The target is a single-stranded DNA-binding protein from Kocuria, or possibly one domain of it. Proteins of this family coat exposed single strands of DNA. The binder is a nanobody, a single antibody domain that makes contact through three loops (CDR1, CDR2 and CDR3) and the framework around them.

Target sequence: MAGETVMHVVGRFTADPELRYTADGDAVANFTLATHERYFDKTTKEWVQSAPAFLRCSLWGRKTNAQEAERFAATFTKGCRVIAAVAMKPNAYEKDGVHIEGLRWEVQEIGPTFRFGAFQLTEQTA

Starting nanobody: EVQLVESGGGVVQPGGSLRLSCVASRITISSAIIAWYRQTPGNQRDWLATILSNGKTHYADSVKGRFTVSRDNAKNTVYLQMNSLRPEDTALYYCRDTPRGYWGQGTLVTVSS

Residues were numbered sequentially along each chain, not by an antibody scheme. Structures and binding outcomes alike were computed by a model; nothing here was measured.

The site on the target joined a strand region, Glu18 to Thr22 with Gly25 nearby, to a helix carrying Ala66, Gln67, Glu70, Ala73 and Ala74. It therefore offered small greasy alanines, an aromatic ring at Tyr21, and charges at Glu18, Arg20 and Glu70. In the starting model, the binder's CDR2 lay across both parts: Thr50 touched Tyr21, Leu52 reached the helix, and His58 met Leu19. CDR3 placed Thr98 between Tyr21 and Glu70. From the framework, Trp47 covered Arg20 and Tyr21, while Asp61 formed a salt bridge with Arg20.

Each step below changed the best design so far, called the parent.

## Step 1: Pro99Ser

Pro99, in the binder's CDR3, rested against the target's Gln67. The mutation replaced its ring with a small, polar side chain. Pro99Ser was predicted to leave the binder's hold on the target tighter than the parent's, and it became the new parent. Ser99 still touched Gln67, so the contacts do not explain the gain.

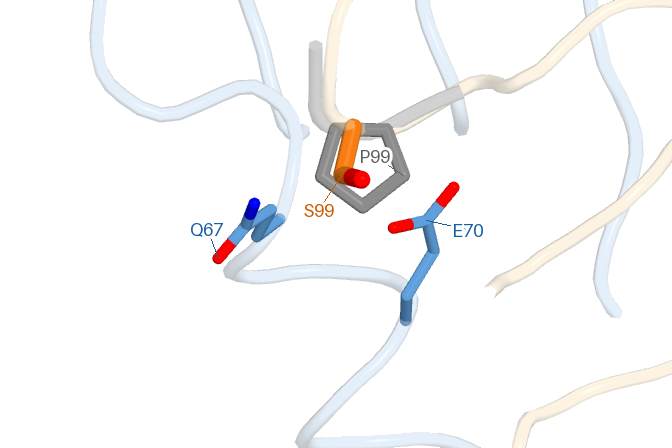
Close-up of Pro99Ser with the target's Gln67 and Glu70; the old side chain is gray, the new one orange and the target residues blue. Dashes in these pictures mark polar contacts in a single prediction; the text goes by what most predictions agree on, which may be fewer bonds.

## Step 2: Leu52Ile + Arg96Asn

Leu52, in CDR2, packed against Glu70 and Ala74 of the target's helix. Arg96, in CDR3, only grazed Gly25. The predicted consequence of the pair for complex formation was a loss, so the parent stayed. Ile52 kept Ala74 but not Glu70, Asn96 had no lasting contact, and the binder's Lys56 lost its hydrogen bond to the backbone of Ala73. The shorter Asn96 probably could not reach Gly25, but the pair does not show which mutation did the harm.

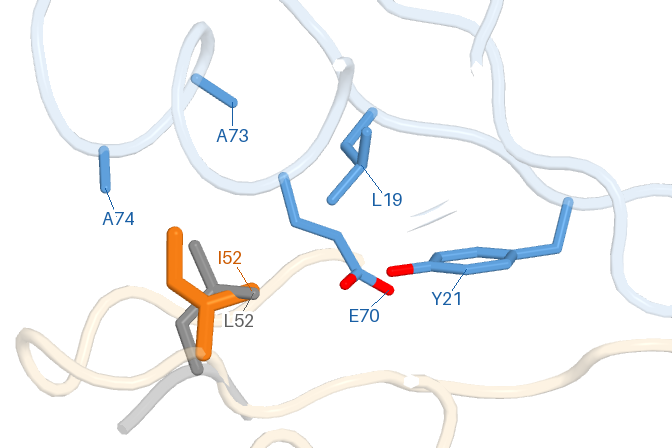
Close-up of Leu52Ile with the target's Leu19, Tyr21, Glu70, Ala73 and Ala74.

## Step 3: Ile33Thr + Gly101Asn

Ile33, in CDR1, set a greasy side chain against the charged Glu70. Gly101, in CDR3, had no lasting contact with the target. The double variant was a keeper, predicted to bind the target better, and it became the parent. Thr33 still sat on Glu70, Asn101 remained without contact, and Arg96 now packed on Gly25. A polar threonine may suit a charged neighbor better than isoleucine does, though the two mutations were not separated.

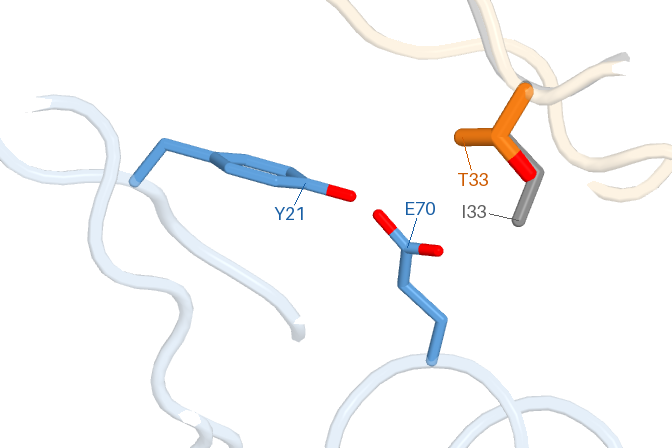
Close-up of Ile33Thr with the target's Tyr21 and Glu70.

## Step 4: Arg96Met

In this parent, the side chain of Arg96 packed on Gly25 and hydrogen-bonded to its backbone. Methionine is greasy and uncharged. Computationally, the binder carrying Arg96Met bound comparably to the parent, which was kept. Met96 hardly reached Gly25, but the binder's Tyr37 gained a hydrogen bond to the backbone of Thr22, and both Tyr37 and Arg45 packed on Ala23. These framework contacts may have offset what was lost.

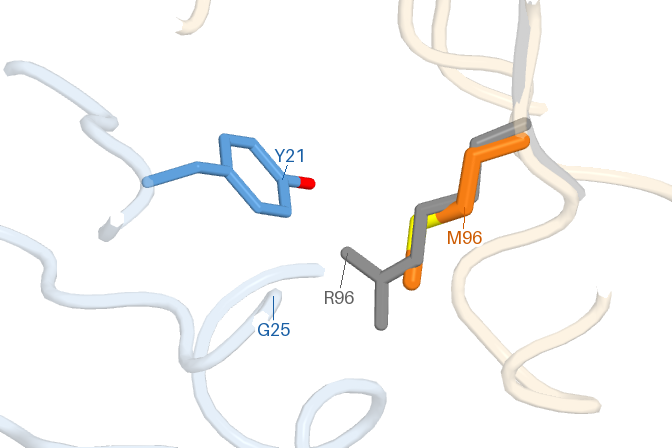
Close-up of Arg96Met with the target's Tyr21 and Gly25.

## Step 5: Thr50Gln + Ser99Leu

Thr50, in CDR2, touched the ring of Tyr21, and Ser99 lay on Gln67. The mutations put longer side chains at both places. The pair was likely a setback, and a large one by prediction; the parent was retained. The model could not place the variant reliably, so its new contacts cannot be read. Glutamine's extra length may not have fitted beside Tyr21, but this pair alone cannot assign the blame.

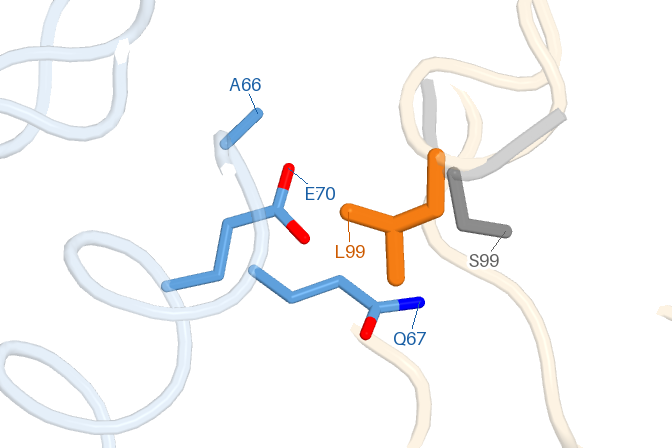
Close-up of Ser99Leu, laid onto the earlier design's pose, with the target's Ala66, Gln67 and Glu70.

## Step 6: His58Phe

His58, near the end of CDR2, packed on Leu19, and its side chain hydrogen-bonded to that residue's backbone. Phenylalanine keeps an aromatic ring but cannot make that bond. With His58Phe, predicted binding went up, and the variant became the parent. Phe58 packed on Glu18, Leu19 and Ala73, linking the strand to the helix. The broader greasy contact probably outweighed the missing hydrogen bond.

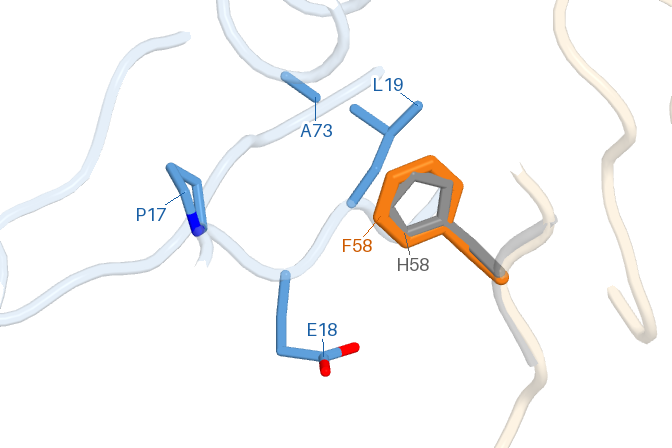
Close-up of His58Phe with the target's Pro17, Glu18, Leu19 and Ala73.

## Step 7: Ser99Ala

Ser99 still rested on Gln67. Alanine is similar in size but lacks the hydroxyl. Ser99Ala was predicted to leave the binder's hold as it was, and the parent stayed. Ala99 kept the contact with Gln67, which suggests that the serine's polarity mattered little here.

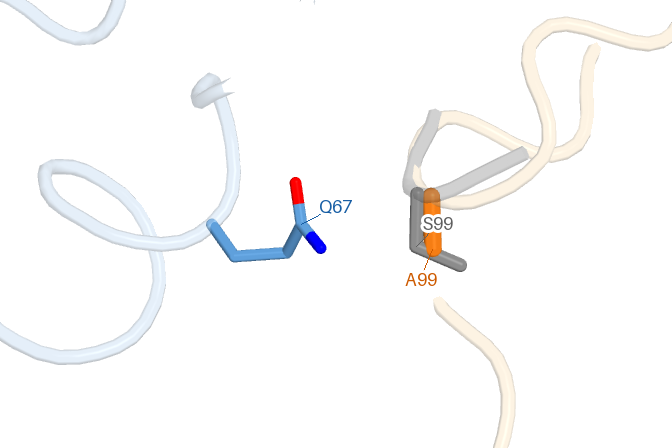
Close-up of Ser99Ala with the target's Gln67.

## Step 8: Thr98Gly

Thr98, in CDR3, packed on Tyr21 and hydrogen-bonded to Glu70. Glycine removes the side chain altogether. The predicted consequence for complex formation was a loss, and the parent was kept. Gly98 merely brushed Ala66, Gln67 and Glu70. Elsewhere in the binder, Leu52 gained a contact with Ala73, and Asn54 packed on Ala74 and hydrogen-bonded to its backbone. Those gains apparently did not make up for the missing threonine.

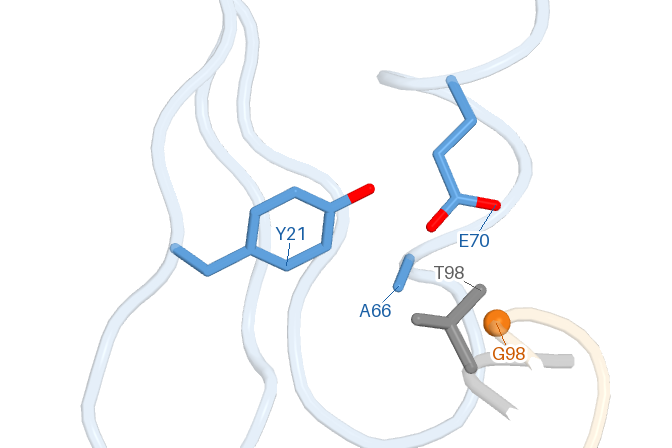
Close-up of Thr98Gly with the target's Tyr21, Ala66 and Glu70.

## Step 9: Thr50Ile

Thr50 again lay against Tyr21. Isoleucine is somewhat larger and has no hydroxyl. The Thr50Ile variant was one to drop, predicted to bind the target far worse than the parent. Ile50 still touched Tyr21, and Asn54 again gained its contact and hydrogen bond at Ala74. However, Arg96 lost its hold on Gly25, and Thr98 lost Tyr21. The added bulk may have disturbed these neighbors.

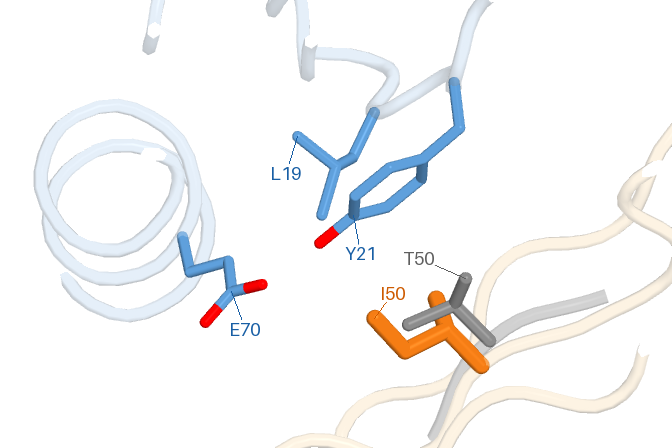
Close-up of Thr50Ile with the target's Leu19, Tyr21 and Glu70.

## Step 10: Leu52Gln + Ser99Tyr

Leu52 packed on Glu70 and Ala74, and Ser99 on Gln67. The pair put a polar side chain at 52 and a large aromatic one at 99. Computationally, this binder compared very unfavorably with the parent, which stayed. Gln52 hydrogen-bonded to the backbone of Glu70 but no longer packed on Ala74, while Tyr99 kept Gln67. Polar glutamine may be a poor substitute for leucine beside an alanine, though Tyr99 could share the blame.

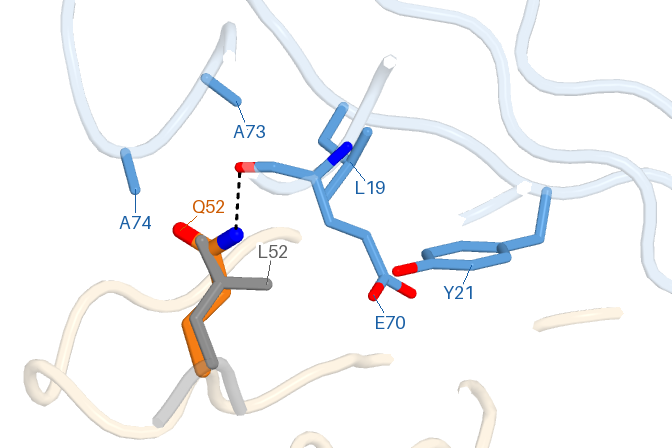
Close-up of Leu52Gln with the target's Leu19, Tyr21, Glu70, Ala73 and Ala74.

## Step 11: Thr50Gln

This step tested the glutamine at 50 alone, replacing the threonine that touched Tyr21. Thr50Gln was likely a setback, again a large one by prediction, and the parent remained. The model gave no dependable placement for Gln50. The single mutation was enough to produce a large predicted loss, consistent with too long a side chain for this spot. Leu99's share in the earlier pair stayed unknown.

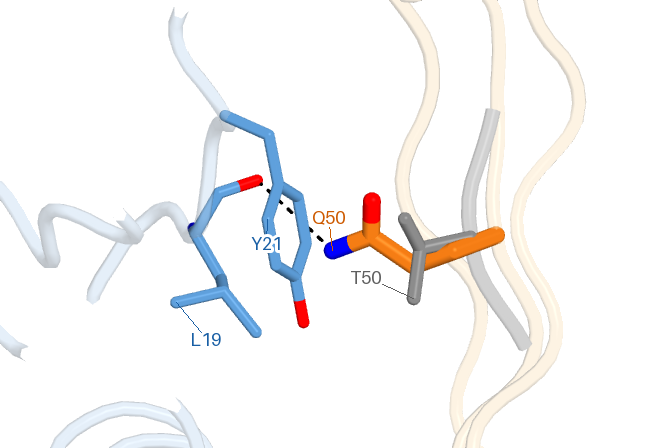
Close-up of Thr50Gln with the target's Leu19 and Tyr21.

## Step 12: Ser53Pro + Ser99Gly

Ser53, in CDR2, had no lasting contact with the target, while Ser99 lay on Gln67. With both mutations, predicted binding stayed put, and so did the parent. Pro53 also made no contact, Gly99 only skimmed Gln67, and Phe58 lost its contact with Glu18. The thinner contact at Gln67 seemed to cost little, though two changes could have offset each other.

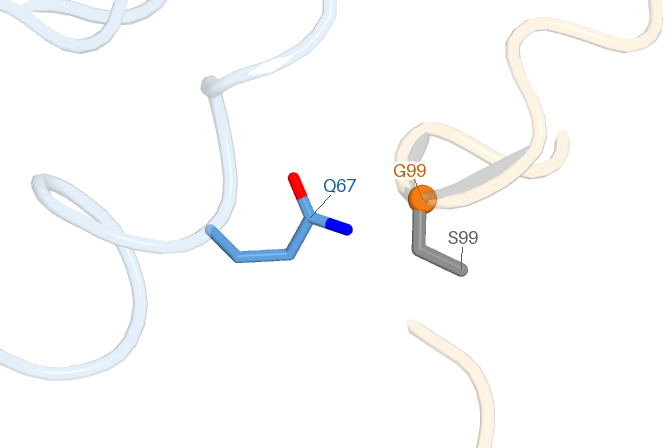
Close-up of Ser99Gly with the target's Gln67.

## Step 13: Leu52Trp + Ser99Tyr

Here Leu52, packed on Glu70 and Ala74, gave way to the much larger tryptophan, and Ser99, on Gln67, to tyrosine. The pair was predicted to leave the binder's hold far looser than the parent's, and it was not carried forward. Neither new side chain could be placed with confidence. Crowding by tryptophan is a plausible cause, but tyrosine was present too.

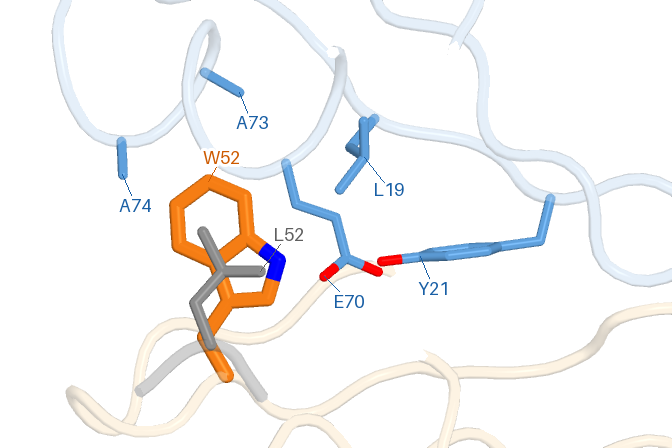
Close-up of Leu52Trp with the target's Leu19, Tyr21, Glu70, Ala73 and Ala74.

## Step 14: Phe58His + Asn101Asp

Phe58 packed on Glu18, Leu19 and Ala73; Asn101 touched nothing lastingly. The pair restored histidine at 58 and added a negative charge at 101. Its predicted consequence for complex formation was a loss, and the parent stayed. His58 regained its hydrogen bond to the backbone of Leu19, and Asn54 gained one to that of Ala74, but the packing on Glu18 and Ala73 disappeared. This fits the earlier advantage of phenylalanine, although Asp101 may have contributed.

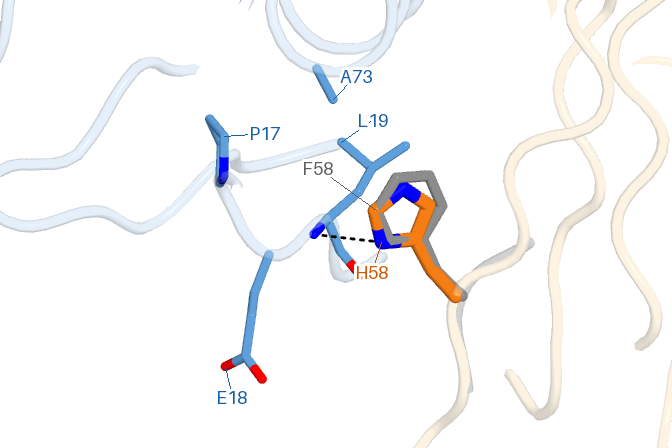
Close-up of Phe58His with the target's Pro17, Glu18, Leu19 and Ala73.

## Step 15: Ala32Ile + Asn101Asp

Neither Ala32, in CDR1, nor Asn101 had a lasting contact with the target. The double variant brought no gain and no loss by prediction, so the parent was kept. Both new side chains were likewise without contact, which fits the flat result. Asp101 was therefore tolerated in this pairing, unless Ile32 masked a cost.

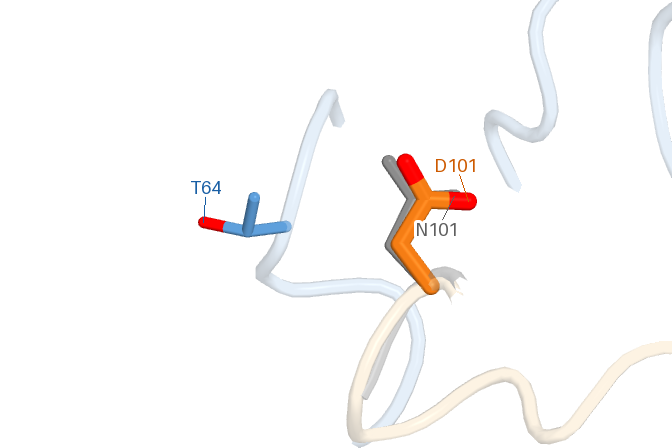
Close-up of Asn101Asp with the target's Thr64.

## Step 16: Phe58Leu

Phe58 spanned Glu18, Leu19 and Ala73. Leucine is also greasy, but smaller and not aromatic. Computationally, the binder carrying Phe58Leu bound far less favorably than the parent, which remained. Leu58 touched only Leu19. Leu52 lost Ala74, and Lys56 lost its hydrogen bond to the backbone of Ala73. Greasiness alone was apparently not enough; the size and breadth of the ring probably mattered.

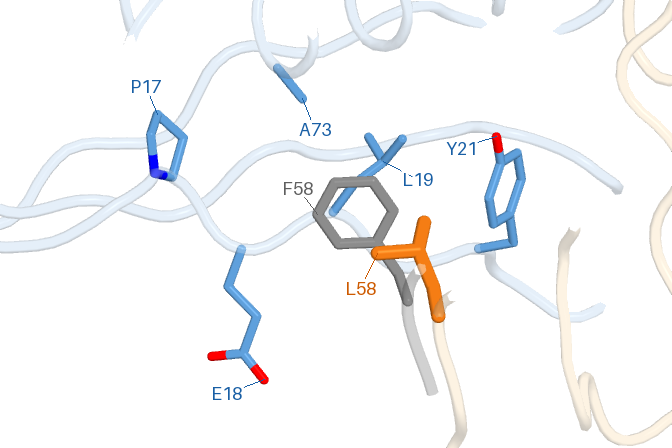
Close-up of Phe58Leu with the target's Pro17, Glu18, Leu19, Tyr21 and Ala73.

## Step 17: Ser99Gly

Ser99 was replaced by glycine alone, leaving no side chain to rest on Gln67. Ser99Gly was likely a wash, and the parent stayed. Gly99 made only a faint contact with Gln67. As with alanine, the prediction suggests that little depended on the serine side chain.

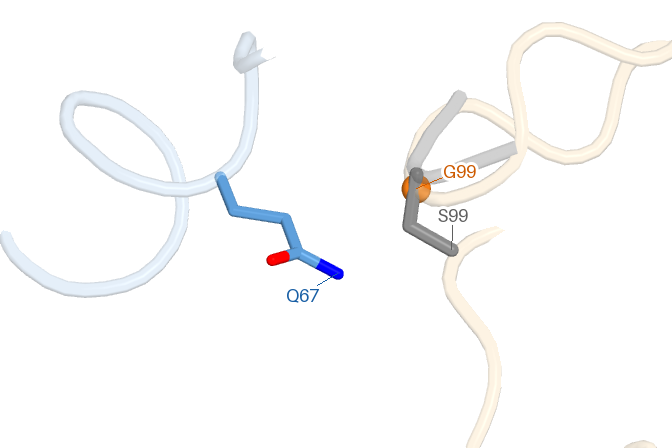
Close-up of Ser99Gly with the target's Gln67.

## Step 18: Ser99Lys

This mutation put a long, positively charged side chain where Ser99 met Gln67. Predicted binding with Ser99Lys stayed put, and the parent was unchanged. Lys99 still packed on Gln67. Gln67 is uncharged, which may be why the added charge brought no clear benefit.

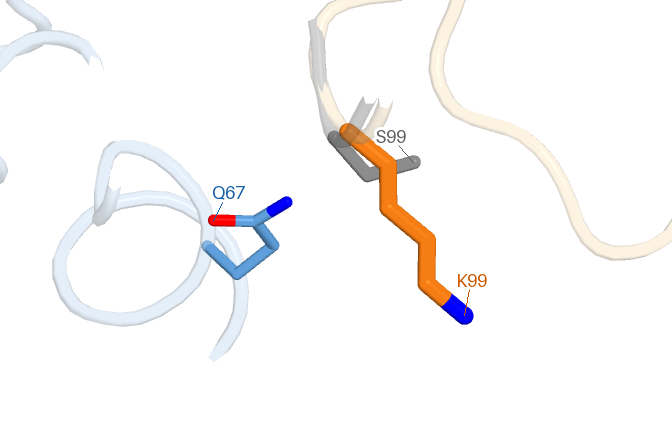
Close-up of Ser99Lys with the target's Gln67.

## Step 19: Lys56Phe

Lys56, in CDR2, used its side chain to hydrogen-bond to the backbone of Ala73. Phenylalanine is greasy and cannot do so. Lys56Phe was predicted to leave the binder's hold far looser than the parent's, and the parent was kept. Phe56 packed on Ala74 instead. That contact apparently could not replace the lost hydrogen bond.

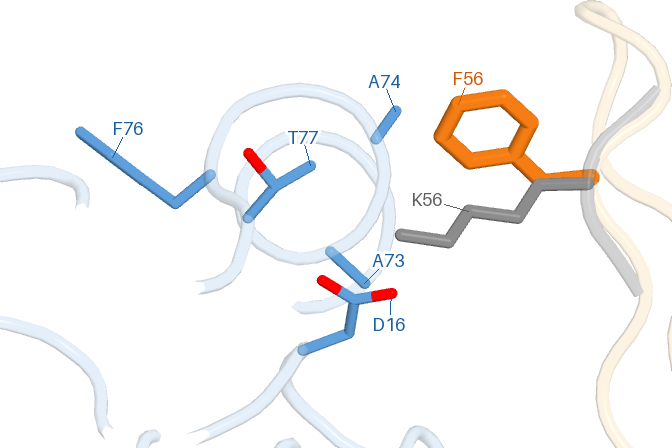
Close-up of Lys56Phe with the target's Asp16, Ala73, Ala74, Phe76 and Thr77.

## The best design

The best design was the parent from step 6, carrying Pro99Ser, Ile33Thr, Gly101Asn and His58Phe. It was predicted to bind far better than the starting nanobody, with moderate confidence in the modelled interface.

Final nanobody: EVQLVESGGGVVQPGGSLRLSCVASRITISSATIAWYRQTPGNQRDWLATILSNGKTFYADSVKGRFTVSRDNAKNTVYLQMNSLRPEDTALYYCRDTSRNYWGQGTLVTVSS

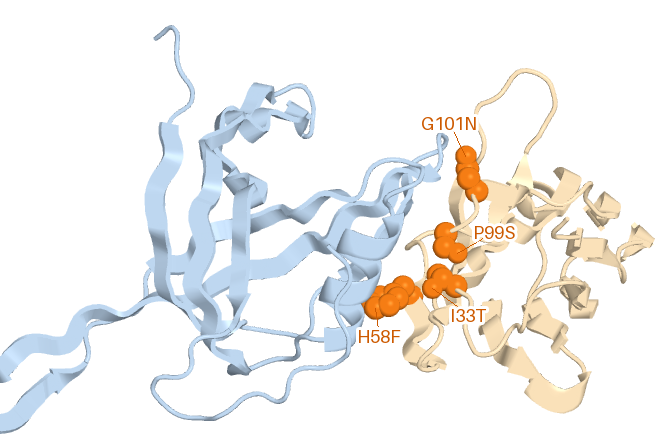
The whole final complex, with the target pale blue, the binder pale orange, and the side chains that differ from the start shown as orange spheres.

## What this target wants from a binder

The predictions favor a CDR2 that joins the target's strand to its helix. Position 58 wants a large aromatic, greasy side chain: phenylalanine, reaching Glu18, Leu19 and Ala73, was favored over histidine, and leucine fared badly. Position 56 favors lysine, whose side chain can hydrogen-bond to the backbone of Ala73; phenylalanine there is best avoided.

Beside Tyr21, position 50 favors the compact, polar threonine; both isoleucine and glutamine brought large predicted losses. Position 98 also favors threonine over glycine, since it can touch Tyr21 and hydrogen-bond to Glu70. Leucine is the safest choice at 52, facing Glu70 and Ala74, but every alternative there was tested alongside another mutation.

Position 99, near Gln67, is forgiving: serine was favored over proline, and alanine, glycine and lysine performed about as well as serine. Leucine and tyrosine were never tested there alone. Position 96 tolerated methionine in place of arginine, while asparagine was tried only in a losing pair. Threonine at 33 and asparagine at 101 arrived together, so their separate value is unknown.

The framework contacts were never mutated. Keeping Trp47 over Arg20 and Tyr21, and Asp61 paired with Arg20, is sensible. Adding positive charge near Arg20 is not, because the binder's Lys64 already sits close to it.